# Designing a minibinder against a putative thioesterase from Arcobacter

The surface this binder covers on the putative Arcobacter thioesterase is part sheet and part helix. The target's strands present Phe82, Val142 and Val144, the run from Ser120 to Lys124, and two more lysines, Lys83 and Lys146. Alongside them, a helix carries Glu106, Glu107, Thr110 and Lys114.

Target sequence: MVIEEIQNKIHTQIPMTKLMKLELKDLNETQLITTAPLDINVNDKGTAFGGSLNSITIISSWCMAYYLSKKFNLENPSIVIFKNETKFIRPVTKDIICHTLIPNEEEQNTLLSKINTKNSASIKIHSQIIENDKVCVDFYGVYVIKT

The starting design is a 94-residue helical minibinder that meets this surface mainly through helix 1.

Starting sequence: SIFESARTSEELIRALRRANDLVENEEADAVADGASLSEIVRRFDAALSEYGRIRADLIRRLRRLDDADRDAVAEIEARRARLEEELRELKRRQ

This is the structural model for those sequences.
Amino acid sequence: MVIEEIQNKIHTQIPMTKLMKLELKDLNETQLITTAPLDINVNDKGTAFGGSLNSITIISSWCMAYYLSKKFNLENPSIVIFKNETKFIRPVTKDIICHTLIPNEEEQNTLLSKINTKNSASIKIHSQIIENDKVCVDFYGVYVIKT
Amino acid sequence: SIFESARTSEELIRALRRANDLVENEEADAVADGASLSEIVRRFDAALSEYGRIRADLIRRLRRLDDADRDAVAEIEARRARLEEELRELKRRQ
């Protein structure tokens, strides 16, 4: 399963993800779902620690960029975040569930076209942490993929 | 092109957001290419100008705005303003 491969990669190459117990739960036609338990990621108020929330959104979006690189059969992709914006809108009071949108077809085609032309391209990836159908953390990152 | 084919409010707003994304991507691409500061400024400025014209056309085609659409457009405008400020900041370093 591709999500098992990606999870093993991040647990090995980004050891803090293992300590945070970050897991890839599902990848469907529209999104990647990742989770982490509240208890290891708690702040002094008993809600989710903002540093963990930000790390989870950054890493989940990185996982999406990596998934696209595998989908396109890119060789030895280098994936680095260029910039991000994060809004902490509501506290997270239960286990953390992050939803990362799969870029649409036009965005994917643009990415692949640029990589085929110059071995490098950037893409914006959007992640949200949602609890009780309300957005708690709203994130986007611009990721650069080089081959 | 999604800019040419957009018809509904939803499609036009998505195209407006995409225009901002492409400007931001051009800055990221220039940095990733190892471009000099003045080349980054030139490419970012050119992208803002090009997609500024596209955005103006999309806004003209956007007819009815409910409250959600107004909020979306406001967010898009705020993002463009931040991109323009980023360019001004880069120009000051030049």

All structures and changes in binding described here are computed, and none is measured. Each variant is compared with the baseline, meaning the best design up to that point.

## 1. A56E/R82Q

This pair is expected to help. On the binder's helix 3, Arg82 forms a salt bridge with the target's Glu85, which Gln82 only grazes. Binder position 56, on helix 2, has no lasting target contact as either residue. Elsewhere, the binder's Glu24 trades its contacts with the target's Tyr140 for a salt bridge to Lys124. That new pairing may contribute, but neither mutation can be credited alone. Both enter the baseline.

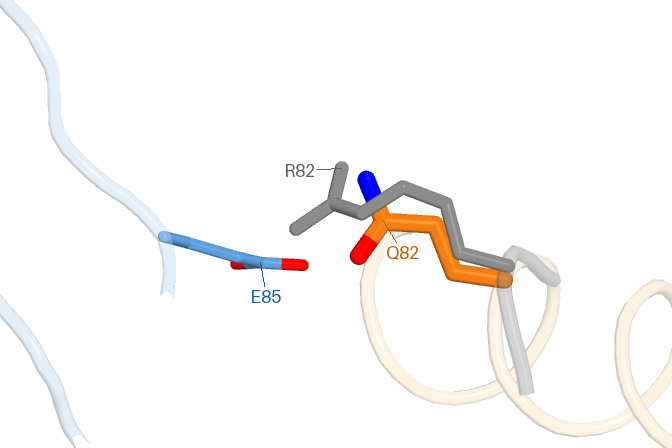
R82Q beside the target's Glu85, with the old side chain in gray, the new one in orange and target residues in blue. These views use one predicted model apiece and draw its polar contacts as dashes; a bond that most other predictions lack is treated as absent in the text.

## 2. E24Q

E24Q is predicted to weaken binding sharply. The binder's Glu24, on helix 1, rests against the target's Lys83 and Val142 and forms salt bridges with Lys83 and Lys124. With glutamine, the binder can no longer be placed reliably on the target. Since the two side chains are nearly the same size, the negative charge is probably what matters.

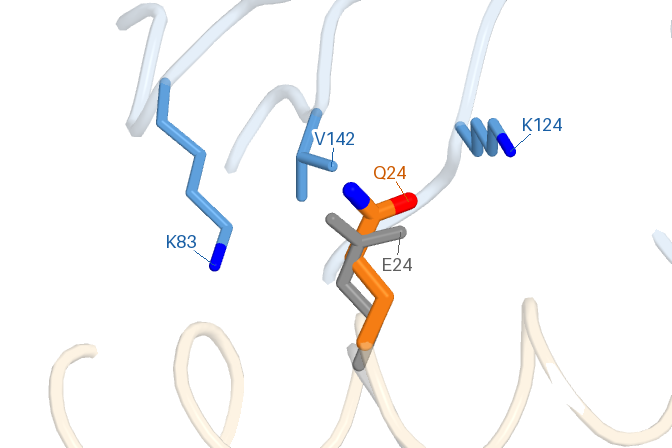
E24Q with the target's Lys83, Lys124 and Val142.

## 3. D21N

This variant also comes out far behind in the prediction. The binder's Asp21 pairs with the target's Lys124 but sits near the like-charged Glu107. Asparagine would remove both the repulsion and the salt bridge, and it yields no trustworthy bound structure. The attraction to lysine appears to outweigh the repulsion.

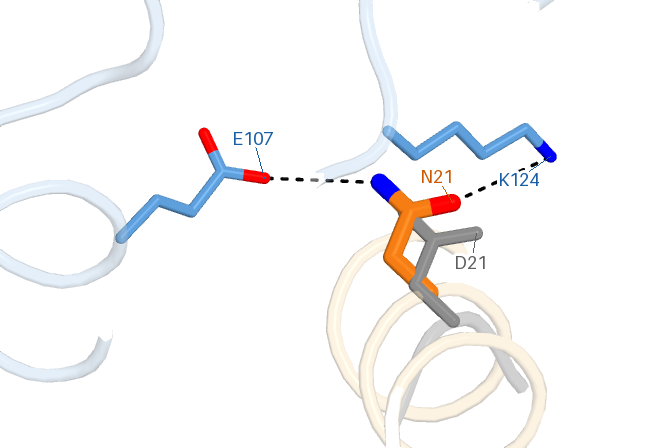
D21N with the target's Glu107 and Lys124.

## 4. E24K/N25E/A28M

The triple mutant is a much poorer predicted binder, with no dependable docking arrangement. In the baseline, binder Glu24 pairs with target lysines, Asn25 makes a backbone hydrogen bond with the target's Ser122, and Ala28 lies against the target's Phe82. Charge reversal at 24 is a likely cause, given variant 2, though a new acid at 25 or extra bulk at 28 could also contribute.

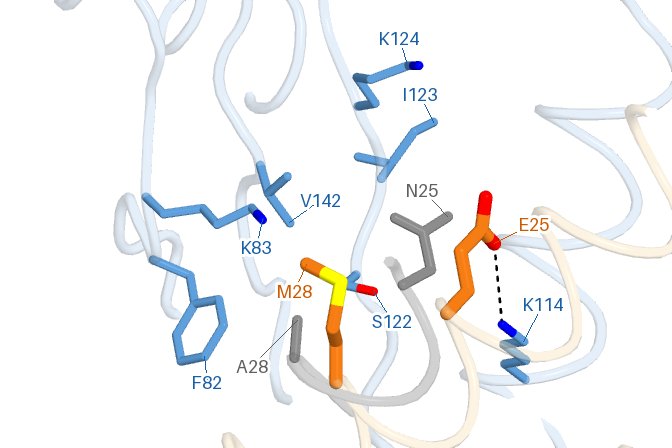
A28M and N25E amid the target's Phe82, Lys83, Lys114, Ser122, Lys124 and Val142.

## 5. R18A

R18A is expected to hurt badly. From helix 1, the binder's Arg18 reaches the target helix, forming a salt bridge with Glu106, leaning on Glu107 and hydrogen bonding to Thr110. Alanine has neither the charge nor the reach for this, and the binder's position becomes uncertain. The arginine seems to anchor this end of the interface.

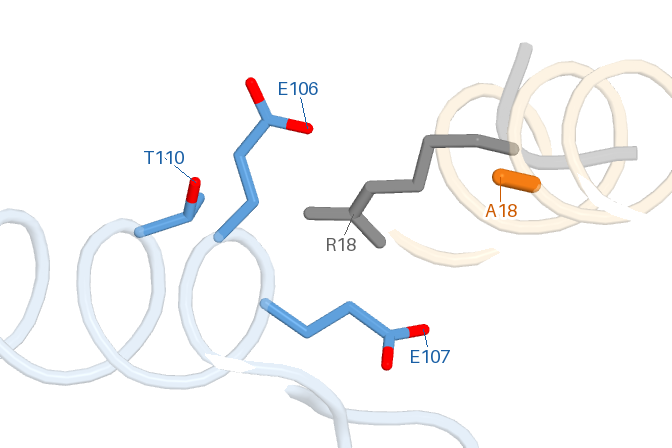
R18A with the target's Glu106, Glu107 and Thr110.

## 6. I2T/V31M/L83E

Together these are predicted to weaken binding greatly. The binder's Ile2, in the N-terminal loop, touches the target's Glu106, binder Val31 sits on the target's Phe82, and binder Leu83 only brushes the target's Lys83. The variant gives no reliable complex to inspect. Altered nonpolar packing or a disturbed binder fold could be responsible, but the cause is unresolved.

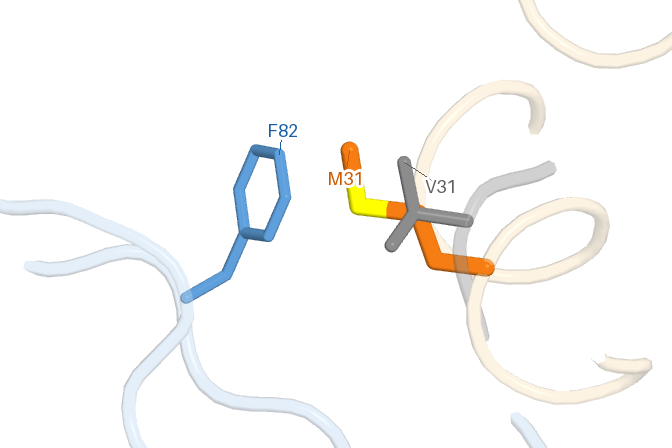
V31M beside the target's Phe82, with the variant superimposed on the earlier design's pose.

## 7. E27Y/D29E/R79E

This combination comes out ahead in the prediction. Binder Glu29 keeps the salt bridge that Asp29 makes with the target's Lys114, along with the hydrogen bonds to Ser122 and its backbone. Longer by one methylene, it also nestles against the target's Lys114, Ala121 and Ser122 and pairs with Lys118.

Binder Tyr27 contacts the target's Phe82 as glutamate does, now offering an aromatic partner. On helix 3, R79E gives up a salt bridge with the target's Glu85 but removes a positive charge near its Lys83 and Lys124. Binder Glu24 also loses its Lys124 salt bridge. The gain belongs to the set, and all three mutations are carried forward.

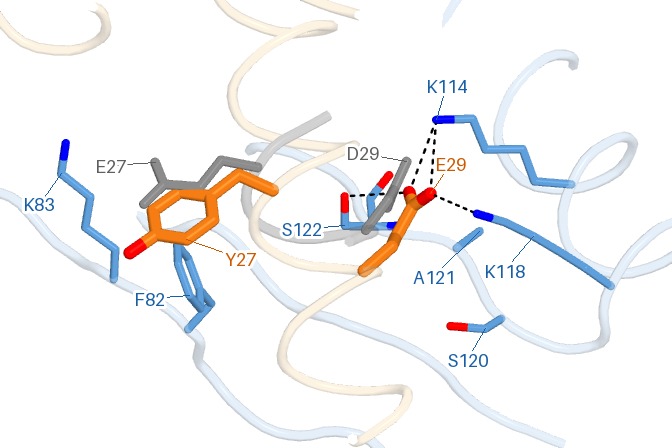
D29E and E27Y with the target's Phe82, Lys114, Lys118, Ala121 and Ser122.

## 8. E29D

Restoring aspartate makes a far poorer predicted binder. Binder Asp29 still pairs with the target's Lys114 and hydrogen bonds to Ser122, but it loses the close packing and the Lys118 salt bridge. Salt bridges regained by the binder's Glu24 and Asp33 do not compensate. This reversion isolates position 29 and suggests that, in this background, length matters even when charge is unchanged.

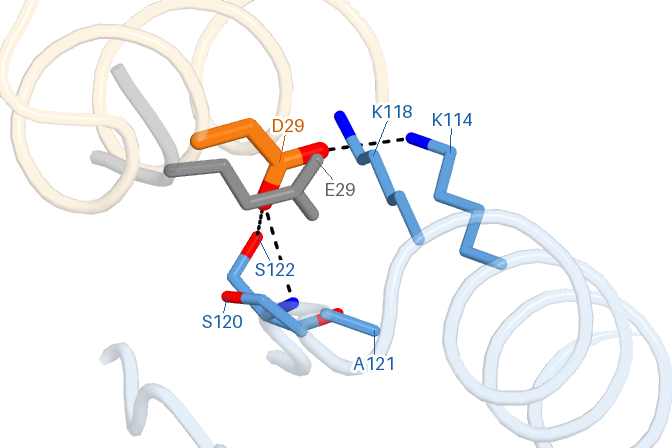
E29D with the target's Lys114, Lys118, Ser120, Ala121 and Ser122.

## 9. R18Y

R18Y falls well behind the baseline in the prediction. The binder's Tyr18 lies against the target's Glu106 and Glu107 and hydrogen bonds to Thr110, but cannot replace arginine's salt bridge with Glu106. Taken with R18A, this suggests that the acidic patch needs a positive charge, and filling the space is not enough.

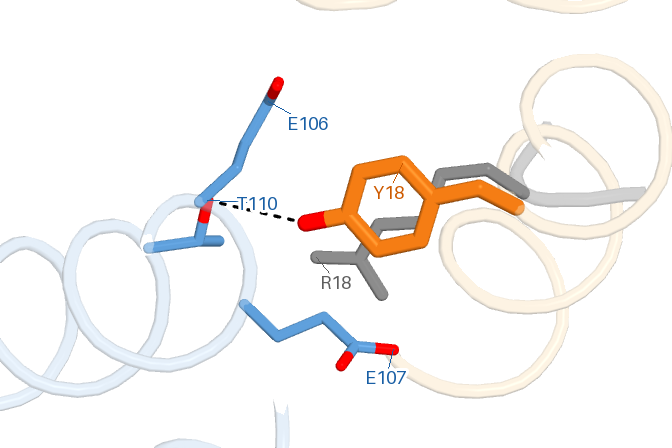
R18Y with the target's Glu106, Glu107 and Thr110.

## 10. Y27F/V31Y

These two mutations are expected to hurt. Both binder positions touch the target's Phe82 before and after, and the variant even gains a salt bridge from binder Glu86 to the target's Lys83. The contacts do not explain the loss, which could involve the missing hydroxyl at 27 or the larger side chain at 31.

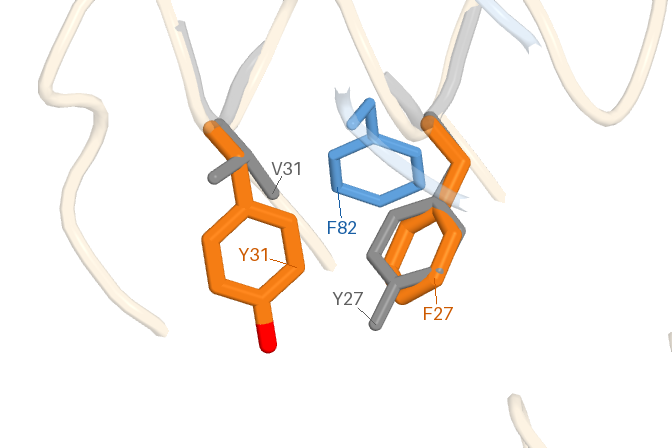
Y27F and V31Y around the target's Phe82.

## 11. N25F

N25F is predicted to strengthen binding. The binder's Asn25 touches and hydrogen bonds to the target's Ser122. Phe25 gives up those hydrogen bonds and spreads across the target's Ser122, Ile123, Lys124 and Val142. Covering the valine and the hydrocarbon portion of the lysine plausibly repays the lost polar contacts, which include binder Glu29's salt bridge to the target's Lys118. Phe25 joins the baseline.

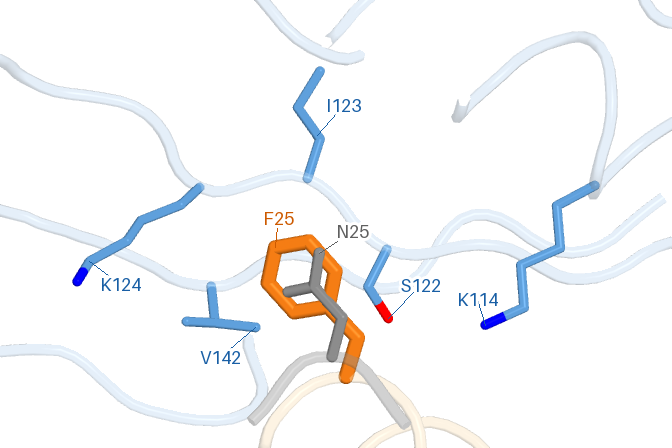
N25F with the target's Lys114, Ser122, Ile123, Lys124 and Val142.

## 12. A28K/V31A

The result is a much poorer predicted binder that finds no convincing placement. Binder Ala28 and Val31 both rest on the target's Phe82. Lysine would push a long, charged side chain into that contact on an already lysine-rich surface, while alanine at 31 would shrink the nonpolar cover. Either could account for the loss.

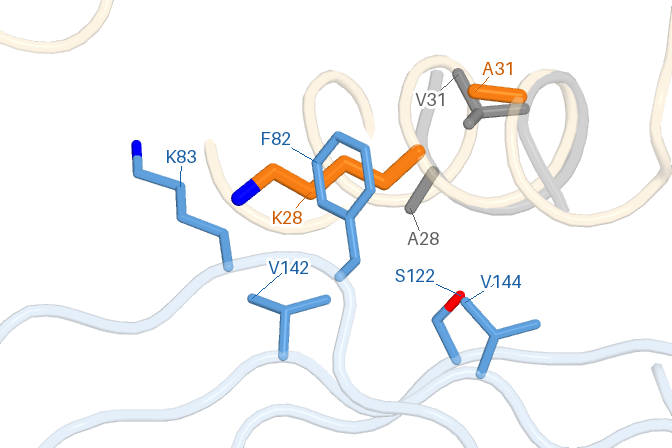
A28K and V31A near the target's Phe82, Val142 and Val144, with the variant superimposed on the earlier design's pose.

## 13. R18F/D21Y

This pair is expected to hurt considerably. Binder Phe18 lies against the target's Glu107 and Thr110, and Tyr21 against its Lys124, but the salt bridges from Arg18 to Glu106 and from Asp21 to Lys124 are gone. In line with variants 3, 5 and 9, these positions appear to need complementary charges that aromatic packing cannot replace.

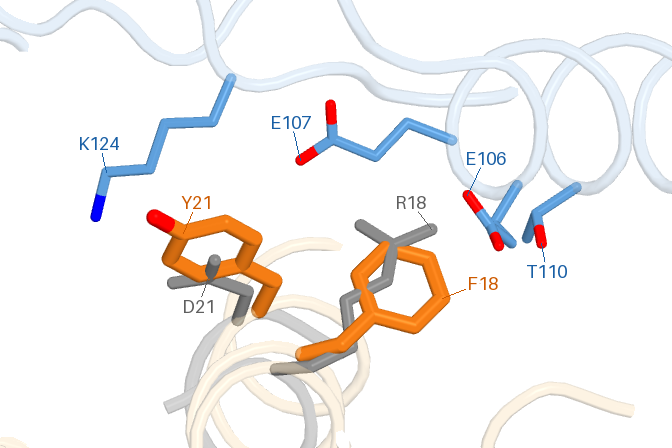
R18F and D21Y with the target's Glu106, Glu107, Thr110 and Lys124.

## 14. F25L/V31I/A32Y

The prediction puts this variant far behind. Binder Leu25 keeps much of the phenylalanine's footprint but loses contact with the target's Lys124. Ile31 stays on the target's Phe82, while Tyr32 keeps alanine's contacts with the target's Val144 and Lys146 and extends to Val80 and Phe82.

Salt bridges from binder Glu26 to the target's Lys114 and from binder Asp33 to its Lys146 disappear, although binder Glu24 regains one with Lys124. The added bulk may shift helix 1, but no single mutation can be blamed.

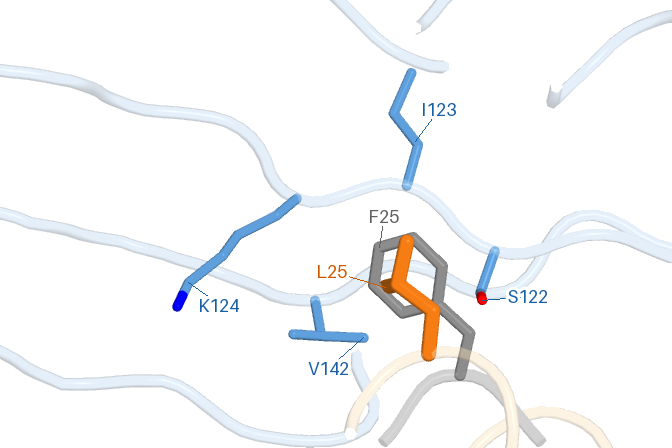
F25L with the target's Ser122, Ile123, Lys124 and Val142.

## 15. D21Q/E24R/A28M

These mutations are predicted to weaken binding severely, leaving the bound arrangement unresolved. Binder Asp21 and Glu24 pair with the target's Lys124 and Lys83, respectively. Glutamine removes one charge and arginine reverses the other, which probably suffices to explain the result. Methionine at binder position 28 may also crowd the target's Phe82, but it is never tested alone.

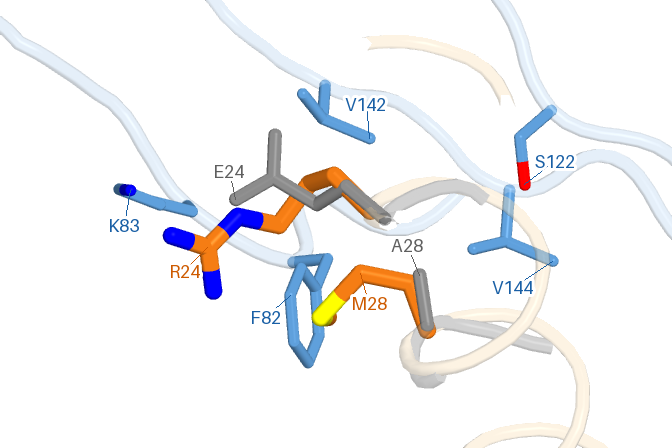
A28M and E24R near the target's Phe82, Lys83 and Val142, with the variant superimposed on the earlier design's pose.

## What this target wants from a binder

The best design is variant 11, which carries N25F/E27Y/D29E/A56E/R79E/R82Q. It is a far better predicted binder than the starting design, and its interface is modelled with confidence.

Final sequence: SIFESARTSEELIRALRRANDLVEFEYAEAVADGASLSEIVRRFDAALSEYGRIREDLIRRLRRLDDADRDAVAEIEAERAQLEEELRELKRRQ

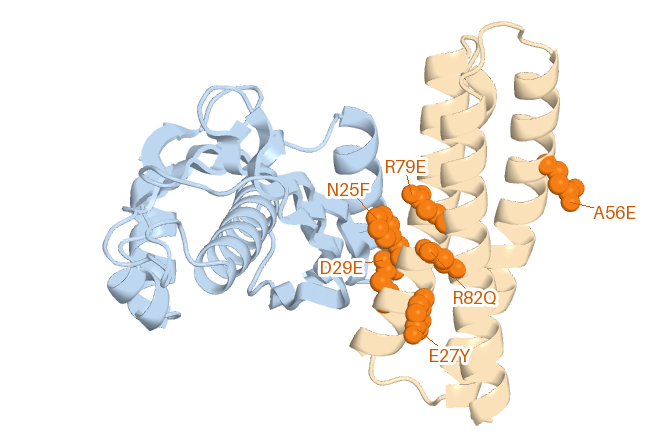
The final complex, with the target in pale blue, the binder in pale orange and side chains that differ from the start as orange spheres.

The predictions favor a helix 1 that matches the target's charges. Binder position 18 suits arginine, facing the target's Glu106, and positions 21 and 24 suit acids, facing its Lys124 and Lys83. At binder position 29, glutamate is preferred over aspartate beside the target's Lys114 and Ser122. The binder's Glu26 and Asp33 add salt bridges to the target's Lys114 and Lys146, though neither is tested by mutation.

Among these charges, the predictions favor phenylalanine at binder position 25, covering the target's Ser122 to Lys124 and Val142. The binder's Tyr27, Ala28 and Val31 gather around the target's Phe82, with binder Ala32 on its Val144. These four change only in combinations, so their individual preferences are less certain.

The predictions argue against neutralizing or reversing the charges at binder positions 18, 21 and 24, and against shortening Glu29. More tentatively, they discourage larger side chains at 28, 31 and 32.